Engineer: The target is ribosome-binding factor A from a Eubacteriaceae bacterium: MAHRVDRVNEEIKRELSRLIREEVKDYRLQGRMVSIVKVDSSNDFKIAKVYISVLEGKEARDEVTEALNGAKGYLRRELGKRLKTYHTPQINFVSDDTLEYGIKMNALISELNKKNHDK

The starting nanobody, numbered sequentially, is: QVQLVESGGGSVQAGGSLRLSCAASGSTRIFIAMGWYRQAPGKQRELVAAIDLDPNTLYADFVKGRFTISRDNAKNTVYLQMNSLKPEDTAVYYCKAAEASPNGPSETTSYWGQGTQVTVSS

Structure prediction before any mutation:
Amino acid sequence: MAHRVDRVNEEIKRELSRLIREEVKDYRLQGRMVSIVKVDSSNDFKIAKVYISVLEGKEARDEVTEALNGAKGYLRRELGKRLKTYHTPQINFVSDDTLEYGIKMNALISELNKKNHDK
Amino acid sequence: QVQLVESGGGSVQAGGSLRLSCAASGSTRIFIAMGWYRQAPGKQRELVAAIDLDPNTLYADFVKGRFTISRDNAKNTVYLQMNSLKPEDTAVYYCKAAEASPNGPSETTSYWGQGTQVTVSS
């Protein structure tokens, strides 16, 4: 299971990277370097979360993420032409993971509390 | 304490060539993307070229095949080979690099270099 999911995720990453570069003409992507950090598919391959990086920074990443999610129907169709799987997952582009952000904030708060005790 | 150090700038006649280098220090991680930006006096900073780990490359339209971006992952260094230079290429060239958190959201920490001057004379 893990090996198959990893292979599919890498194939999605490769093909989406090409599609974003070659096929998405949205002005919010112009002059911006968009890279896929990772792809996280559900075990049944119905949903794929696609985590992106934008070299130009967080504000650009949020704009690019919005543009890519606006094009996700088109991108899913084109991805389906290139994937060997029977089903093409729904694509969700993610600029931020709210759960992981909350974990980071809790860790920071805990670290500050430890510093107060060490005084 | 990641620092990006540009080198290779200088003065050259129109039609000449320069090779810019940007080496990262203070990090053992390979950056997901690195790139070159430039800023001429009175103008906004603009992308020149960028490269990621796949590698995918992106060039600004004004490059028109004259520049080539490359990277050496072992040295954590990005290069810009600049050929057929024109006076309008005169600018400060800045390196930018982005790393992804291995355990967090896709939030990228990015770093700028100090810039290196490129001057192209007629």
């Amino acid at each position: 299971m893990a090996h198959r999911v990893d292979r599919v995720n890498e194939e999605i990453k490769r093909e989406l990277s090409r599609l974003i570069r070659e096929e998405v003409k949205d002005y919010r992507l112009q002059g911006r370097m968009v890279s896929i950090v990772k792809v996280d598919s559900s075990n049944d391959f119905k949903i794929a979360k696609v985590y992106i990086s934008v070299l130009e920074g967080k504000e650009a990443r949020d704009e690019v993420t919005e543009a890519l999610n606006g094009a996700k129907g088109y991108l899913r169709r084109e991805l389906g032409k290139r994937l060997k799987t029977y089903h093409t997952p729904q694509i969700n582009f993610v600029s931020d993971d709210t759960l992981e952000y909350g974990i980071k904030m809790n860790a920071l708060i805990s670290e500050l509390n430890k510093k107060n005790h060490d005084k | 304490q990641v620092q990006l150090v540009e080198s290779g700038g200088g003065s050259v006649q129109a039609g000449g060539s320069l090779r810019l280098s940007c080496a990262a220090s203070g990090s053992t991680r390979i950056f997901i993307a690195m790139g070159w930006y430039r800023q001429a006096p009175g103008k906004q900073r603009e992308l020149v070229a960028a490269i990621d780990l796949d590698p995918n490359t992106l060039y600004a339209d004004f490059v028109k095949g004259r520049f080539t971006i490359s990277r050496d992952n072992a040295k954590n260094t990005v290069y810009l080979q600049m050929n057929s230079l024109k006076p309008e290429d005169t600018a400060v060239y800045y390196c930018k690099a982005a790393e992804a958190s291995p355990n967090g959201p896709s939030e990228t920490t990015s770093y700028w270099g100090q810039g290196t001057q490129v001057t192209v004379s007629s």

Analyst: All structures and binding effects here come from a model, with nothing measured.

Engineer: The first step is E107S with T108D, in CDR3. Glu107 grazes the target's Lys58 and Arg61, and Thr108 hydrogen-bonds to its Ser53.

Analyst: The variant is predicted to bind more tightly and becomes the parent. Neither new residue holds a steady contact, but the binder's Pro102 now meets the target's Val37, Lys38 and Tyr51, so the loop may sit better.

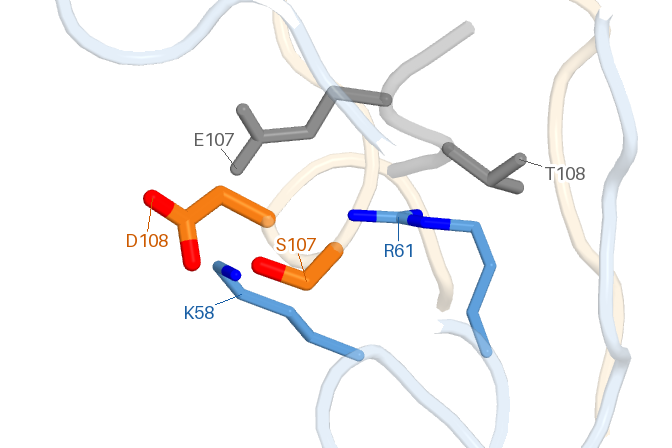
E107S and T108D (old side chains gray, new orange) with the target's Lys58 and Arg61 (blue). Only one of the repeated predictions is pictured each time, with dashes for its possible hydrogen bonds; the discussion ignores those that don't recur across predictions.

Engineer: What about G35S with N103H? Gly35 in CDR1 brushes the target's Leu55, and Asn103 in CDR3 its Lys38 and Tyr101.

Analyst: That scores far below the parent, with no reliable placement on the target. Position 35 may lack room for a side chain, though either edit could be responsible.

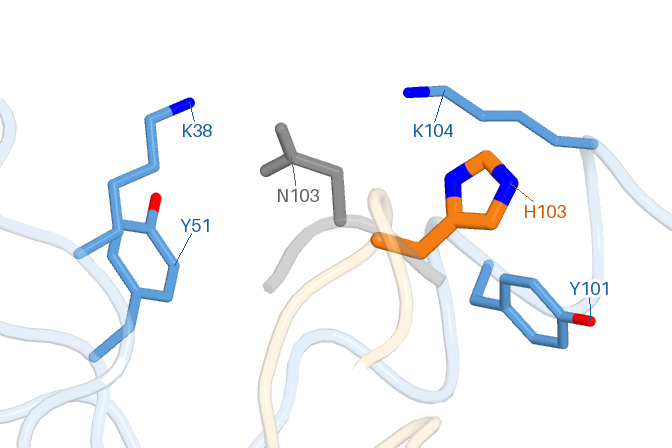
N103H with the target's Lys38, Tyr51, Tyr101 and Lys104.

Engineer: And G35N with G104A? Gly35 lies by the target's Leu55, while Gly104 in CDR3 skims its Asp96.

Analyst: This is expected to be a much weaker binder, and its position is uncertain. Losing either glycine could crowd the site or restrict the backbone.

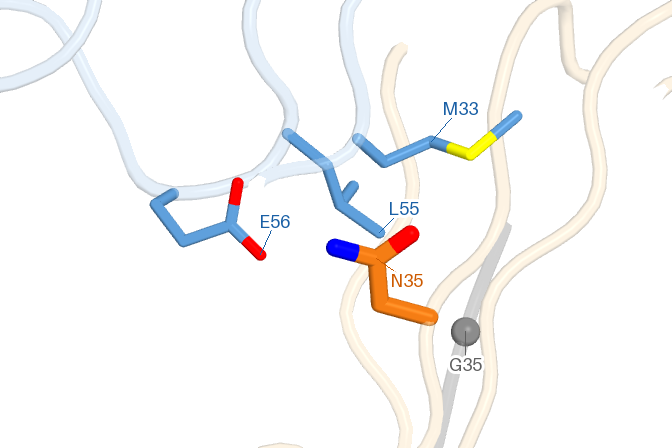
G35N with the target's Met33, Leu55 and Glu56.

Engineer: Next come I30T and L58K. Ile30 in CDR1 has no lasting contact, and Leu58 in CDR2 rests on the target's Gly31, Arg32 and Met33.

Analyst: The pair is predicted to stabilize the complex and is carried forward. Thr30 stays free, and the new lysine keeps leucine's partners, probably through its long hydrocarbon stem. The binder's Pro102 loses its contacts, but its Leu47 reaches the target's Arg32 and its Asp54 forms a salt bridge with Lys13, which may explain the gain.

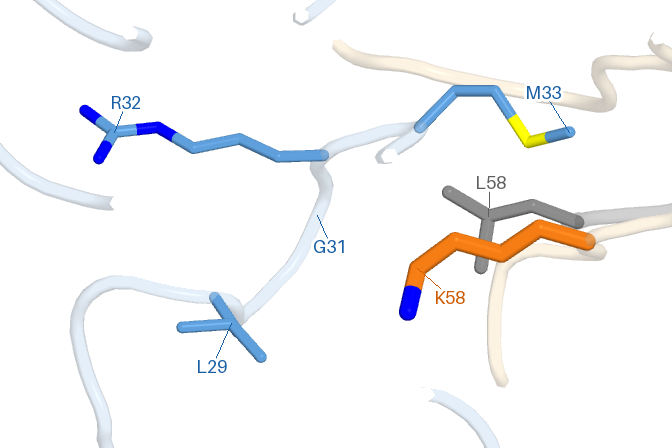
L58K with the target's Leu29, Gly31, Arg32 and Met33.

Engineer: How about D52A with K96R? Asp52 in CDR2 touches the target's Met33 and hydrogen-bonds to Ser35. Lys96 in CDR3 lies against the target's Leu55, bonding to its backbone and that of Glu56.

Analyst: By the model, this is far less likely to bind, and no clear pose emerges. Alanine cannot make aspartate's hydrogen bond, and arginine's broader tip may not fit where lysine does.

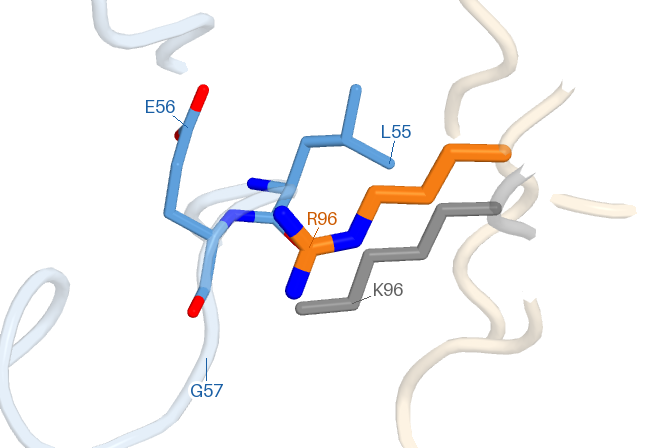
K96R with the target's Leu55, Glu56 and Gly57.

Engineer: Then G104L with D108F? In this parent, Gly104 has no regular partner and Asp108 forms a salt bridge with the target's Arg61.

Analyst: Binding is predicted to be much weaker. Leu104 only skims the target's Asp96 and Asp97, Phe108 finds no steady partner, and the binder's Asn56 packs less against Arg21. Losing the charge pair plausibly contributes.

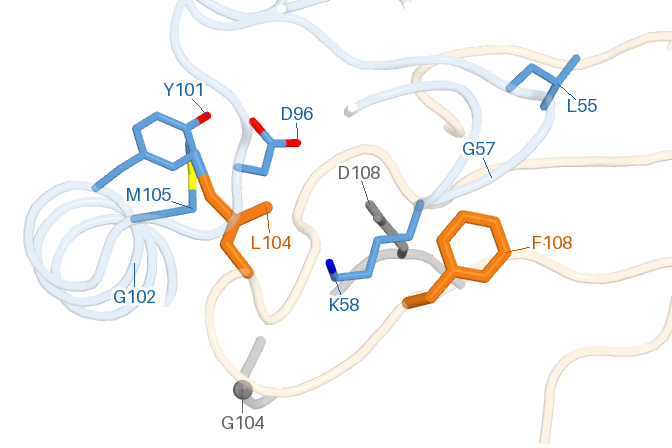
G104L and D108F with the target's Leu55, Lys58, Asp96 and Tyr101.

Engineer: What do D52H and N56V do in CDR2? Asp52 hydrogen-bonds to the target's Ser35, and Asn56 to its Arg21.

Analyst: They are predicted to destabilize the complex greatly, leaving no trustworthy pose. Valine's side chain cannot hydrogen-bond and histidine is bulkier than aspartate, so both links may suffer.

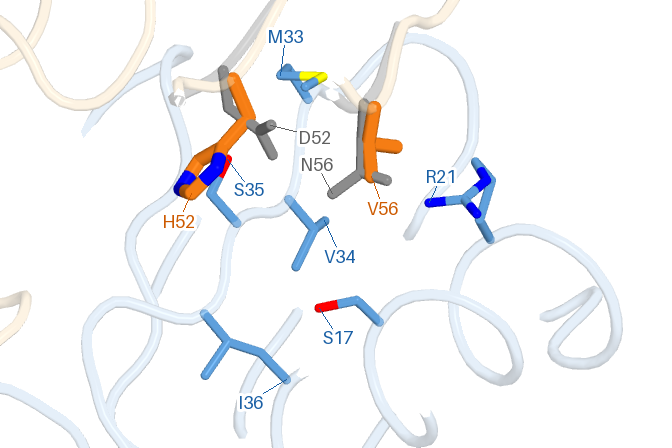
D52H and N56V, with target residues including Arg21, Met33 and Ser35.

Engineer: Suppose N56R joins D108F. The old residues engage the target's Arg21 and Arg61, respectively.

Analyst: The variant scores far below the parent and cannot be placed with confidence. Arg56 would face another positive charge, while Phe108 gives up the salt bridge; either might be costly.

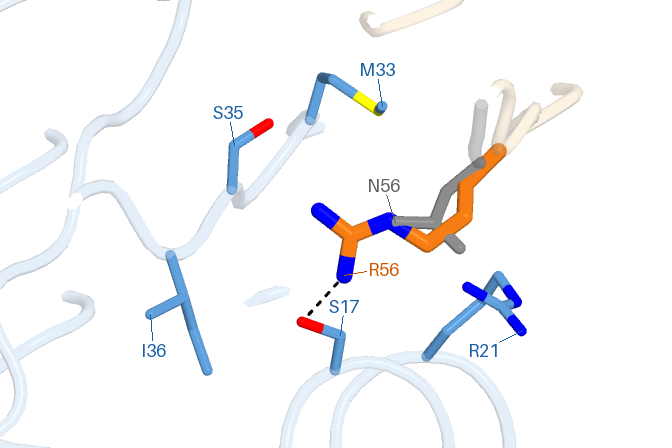
N56R, with target residues including Ser17 and Arg21.

Engineer: Now A98N with P105L, in CDR3. Ala98 just reaches the target's Leu55, and Pro105 has no steady contact.

Analyst: This is expected to be a stronger binder and becomes the parent. Asn98 hydrogen-bonds to the target's Ser53 and lies against Leu55, while Leu105 nestles against Lys38, Tyr51 and Asp97. The binder's Ser106 also engages Ser53 and Arg61. Both edits seem to put underused positions to work.

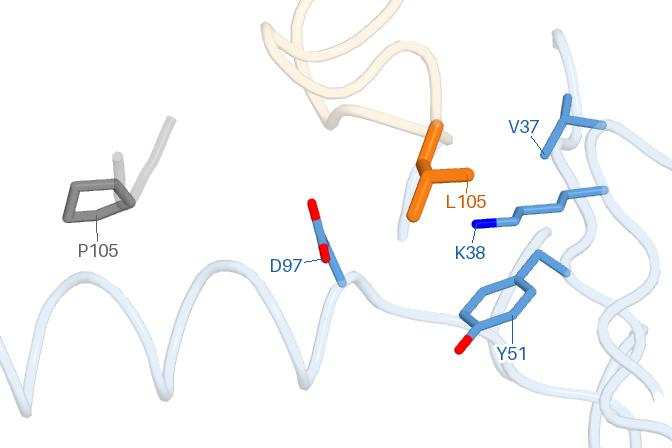
P105L with the target's Val37, Lys38, Tyr51 and Asp97.

Engineer: What of I32N with S107W? Ile32 in CDR1 sits against the target's Val37 and Ser53, and Ser107's backbone bonds to its Arg61.

Analyst: The design is predicted to bind more weakly. Asn32 hydrogen-bonds to Ser53 but leaves Val37, and Trp107's backbone bonds to the target's Asp96 instead. The binder's Ser106 loses Arg61 and its Leu105 loses Lys38, so the new bonds apparently fail to compensate.

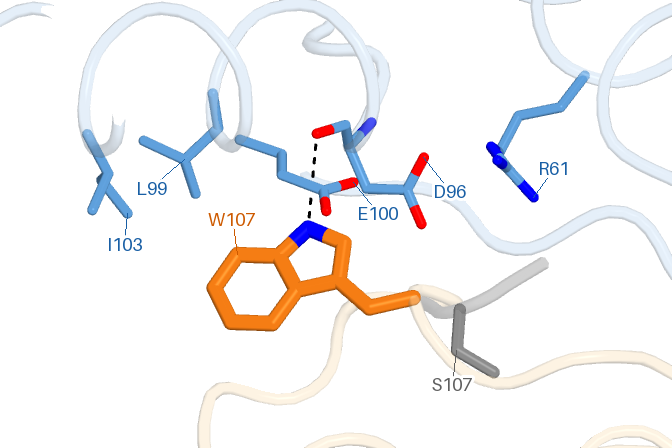
S107W, with target residues including Arg61, Asp96 and Leu99.

Engineer: And D52M with S106A? Asp52 bonds to the target's Ser35, while Ser106 touches its Ser53 and bonds to Arg61.

Analyst: The model makes binding far less likely and offers no dependable pose. Both side-chain hydrogen bonds would go. Every Asp52 replacement has fared badly, suggesting it matters, although each comes with another edit.

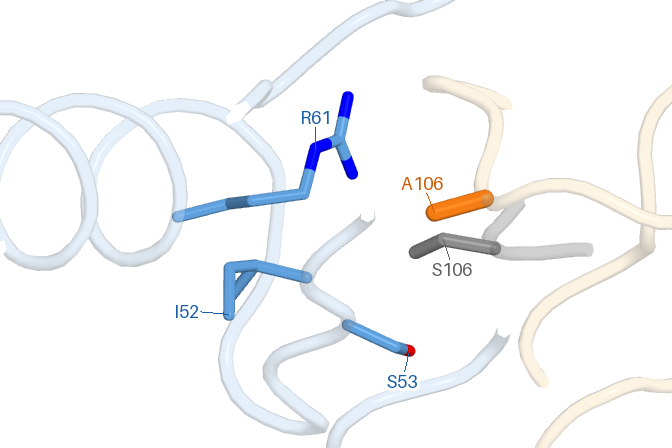
S106A with the target's Ile52, Ser53 and Arg61.

Engineer: Consider N103R with D108T. Asn103 now hydrogen-bonds to the target's Asp97, and Asp108 touches its Lys58 and pairs with Arg61.

Analyst: That scores below the parent. Arg103 finds no steady partner, Thr108 merely brushes the target's Ser53, and the binder's Leu105 leaves Tyr51. Losing two polar links may loosen the loop.

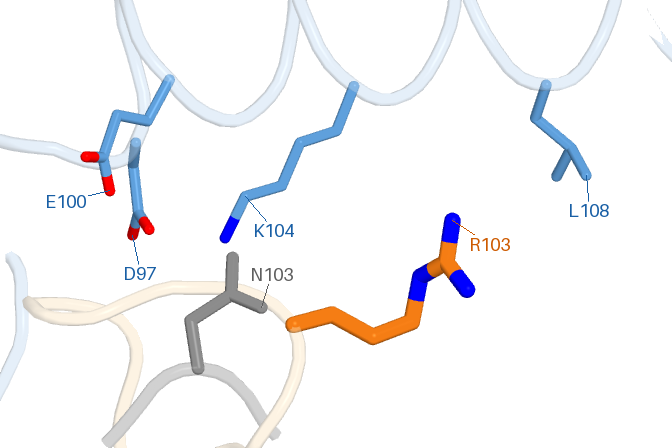
N103R with the target's Asp97, Glu100, Lys104 and Leu108.

Engineer: What about N98Q with S107N? Asn98 contacts the target's Ser53 and Leu55, and Ser107's backbone bonds to its Arg61.

Analyst: It is expected to be a weaker binder. Gln98 keeps those partners and adds a bond to the target's Val54 backbone, while Asn107 bonds to Ser53 and Arg61. However, the binder's Ile32 loses Ser53, Leu105 loses Tyr51, and Ser106 loses its Arg61 bond. The larger side chains may displace their neighbors.

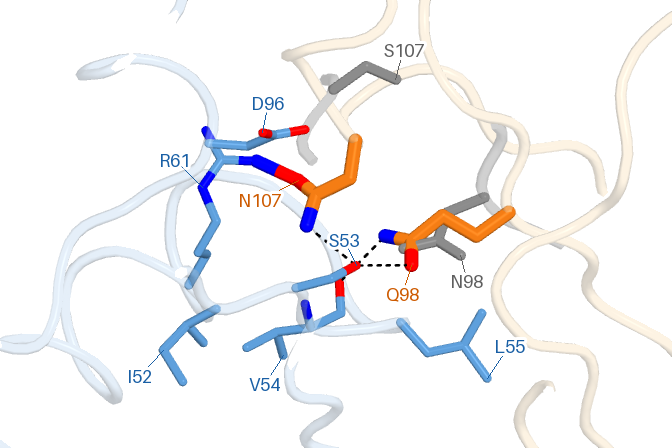
N98Q and S107N, with target residues including Ser53, Val54 and Arg61.

Engineer: Take G35N with D108S. Gly35 grazes the target's Leu55, and Asp108 meets its Lys58 and Arg61.

Analyst: These are predicted to destabilize the complex severely, and the pose is unresolved. Crowding at 35 and a lost charge at 108 would both fit earlier steps.

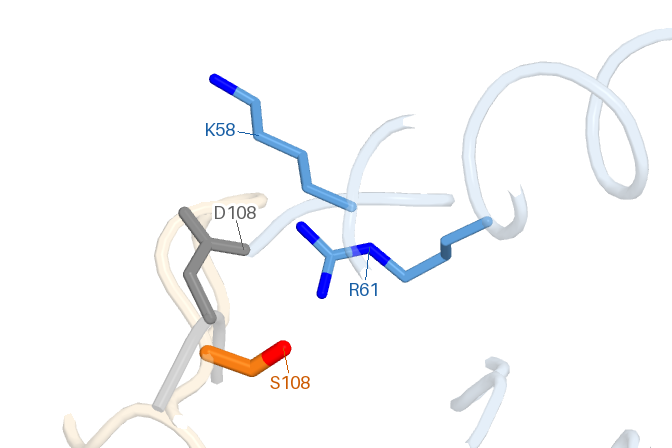
D108S with the target's Lys58 and Arg61.

Engineer: And A50T with D54E, in CDR2? Ala50 rests against the target's Met33, and Asp54 pairs with its Lys13.

Analyst: Predicted binding is far weaker, with no convincing placement. Glutamate keeps the charge, so its extra length or threonine's branching may be the obstacle, but no contacts settle it.

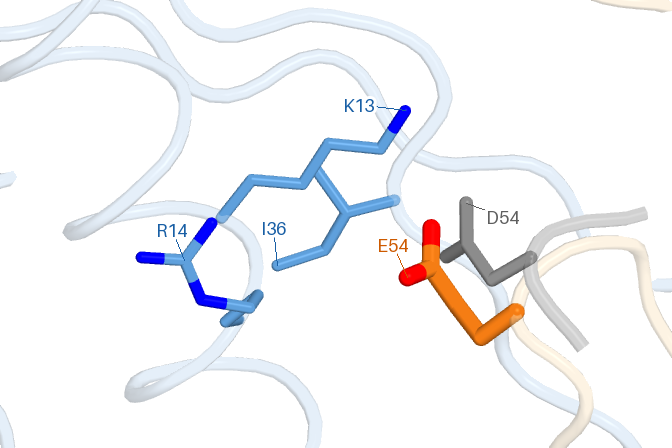
D54E with the target's Lys13, Arg14 and Ile36.

Engineer: Which design comes out best?

Analyst: The one carrying I30T, L58K, A98N, P105L, E107S and T108D. It scores far above the start, with a confidently predicted interface: QVQLVESGGGSVQAGGSLRLSCAASGSTRTFIAMGWYRQAPGKQRELVAAIDLDPNTKYADFVKGRFTISRDNAKNTVYLQMNSLKPEDTAVYYCKANEASPNGLSSDTSYWGQGTQVTVSS

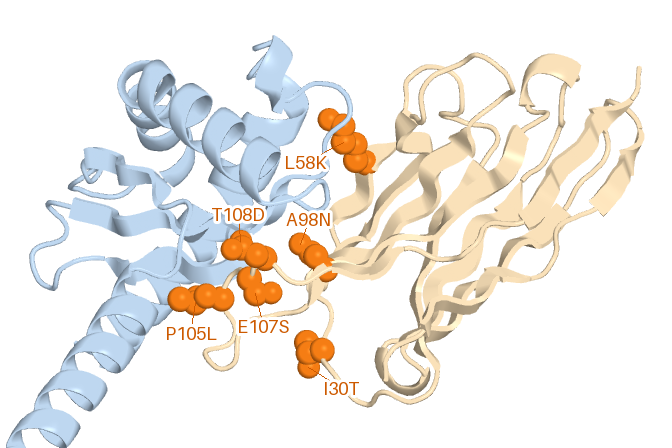
The final complex, target pale blue and binder pale orange, with changed side chains as orange spheres.

Engineer: So what does this target want?

Analyst: The predictions favor nonpolar contact along its strands and loops: the binder's Ile32 on Val37, Leu105 on Tyr51, Ala50 and the stem of Lys58 on Met33, and Ala33 and Tyr37 on Leu55.

They also favor short polar partners: Asp52 for the target's Ser35, Asn56 for Arg21, Asn98 for Ser53, Asn103 for Asp97, and Ser106 for Arg61. The binder's Asp54 and Asp108 answer the charges of Lys13 and Arg61, and its Lys96 holds the backbone of Leu55 and Glu56.

Since all edits come in pairs, individual credit is uncertain, but the predictions argue against replacing the binder's Gly35 or Gly104, removing its aspartates, or adding hydrogen bonds at the expense of existing packing.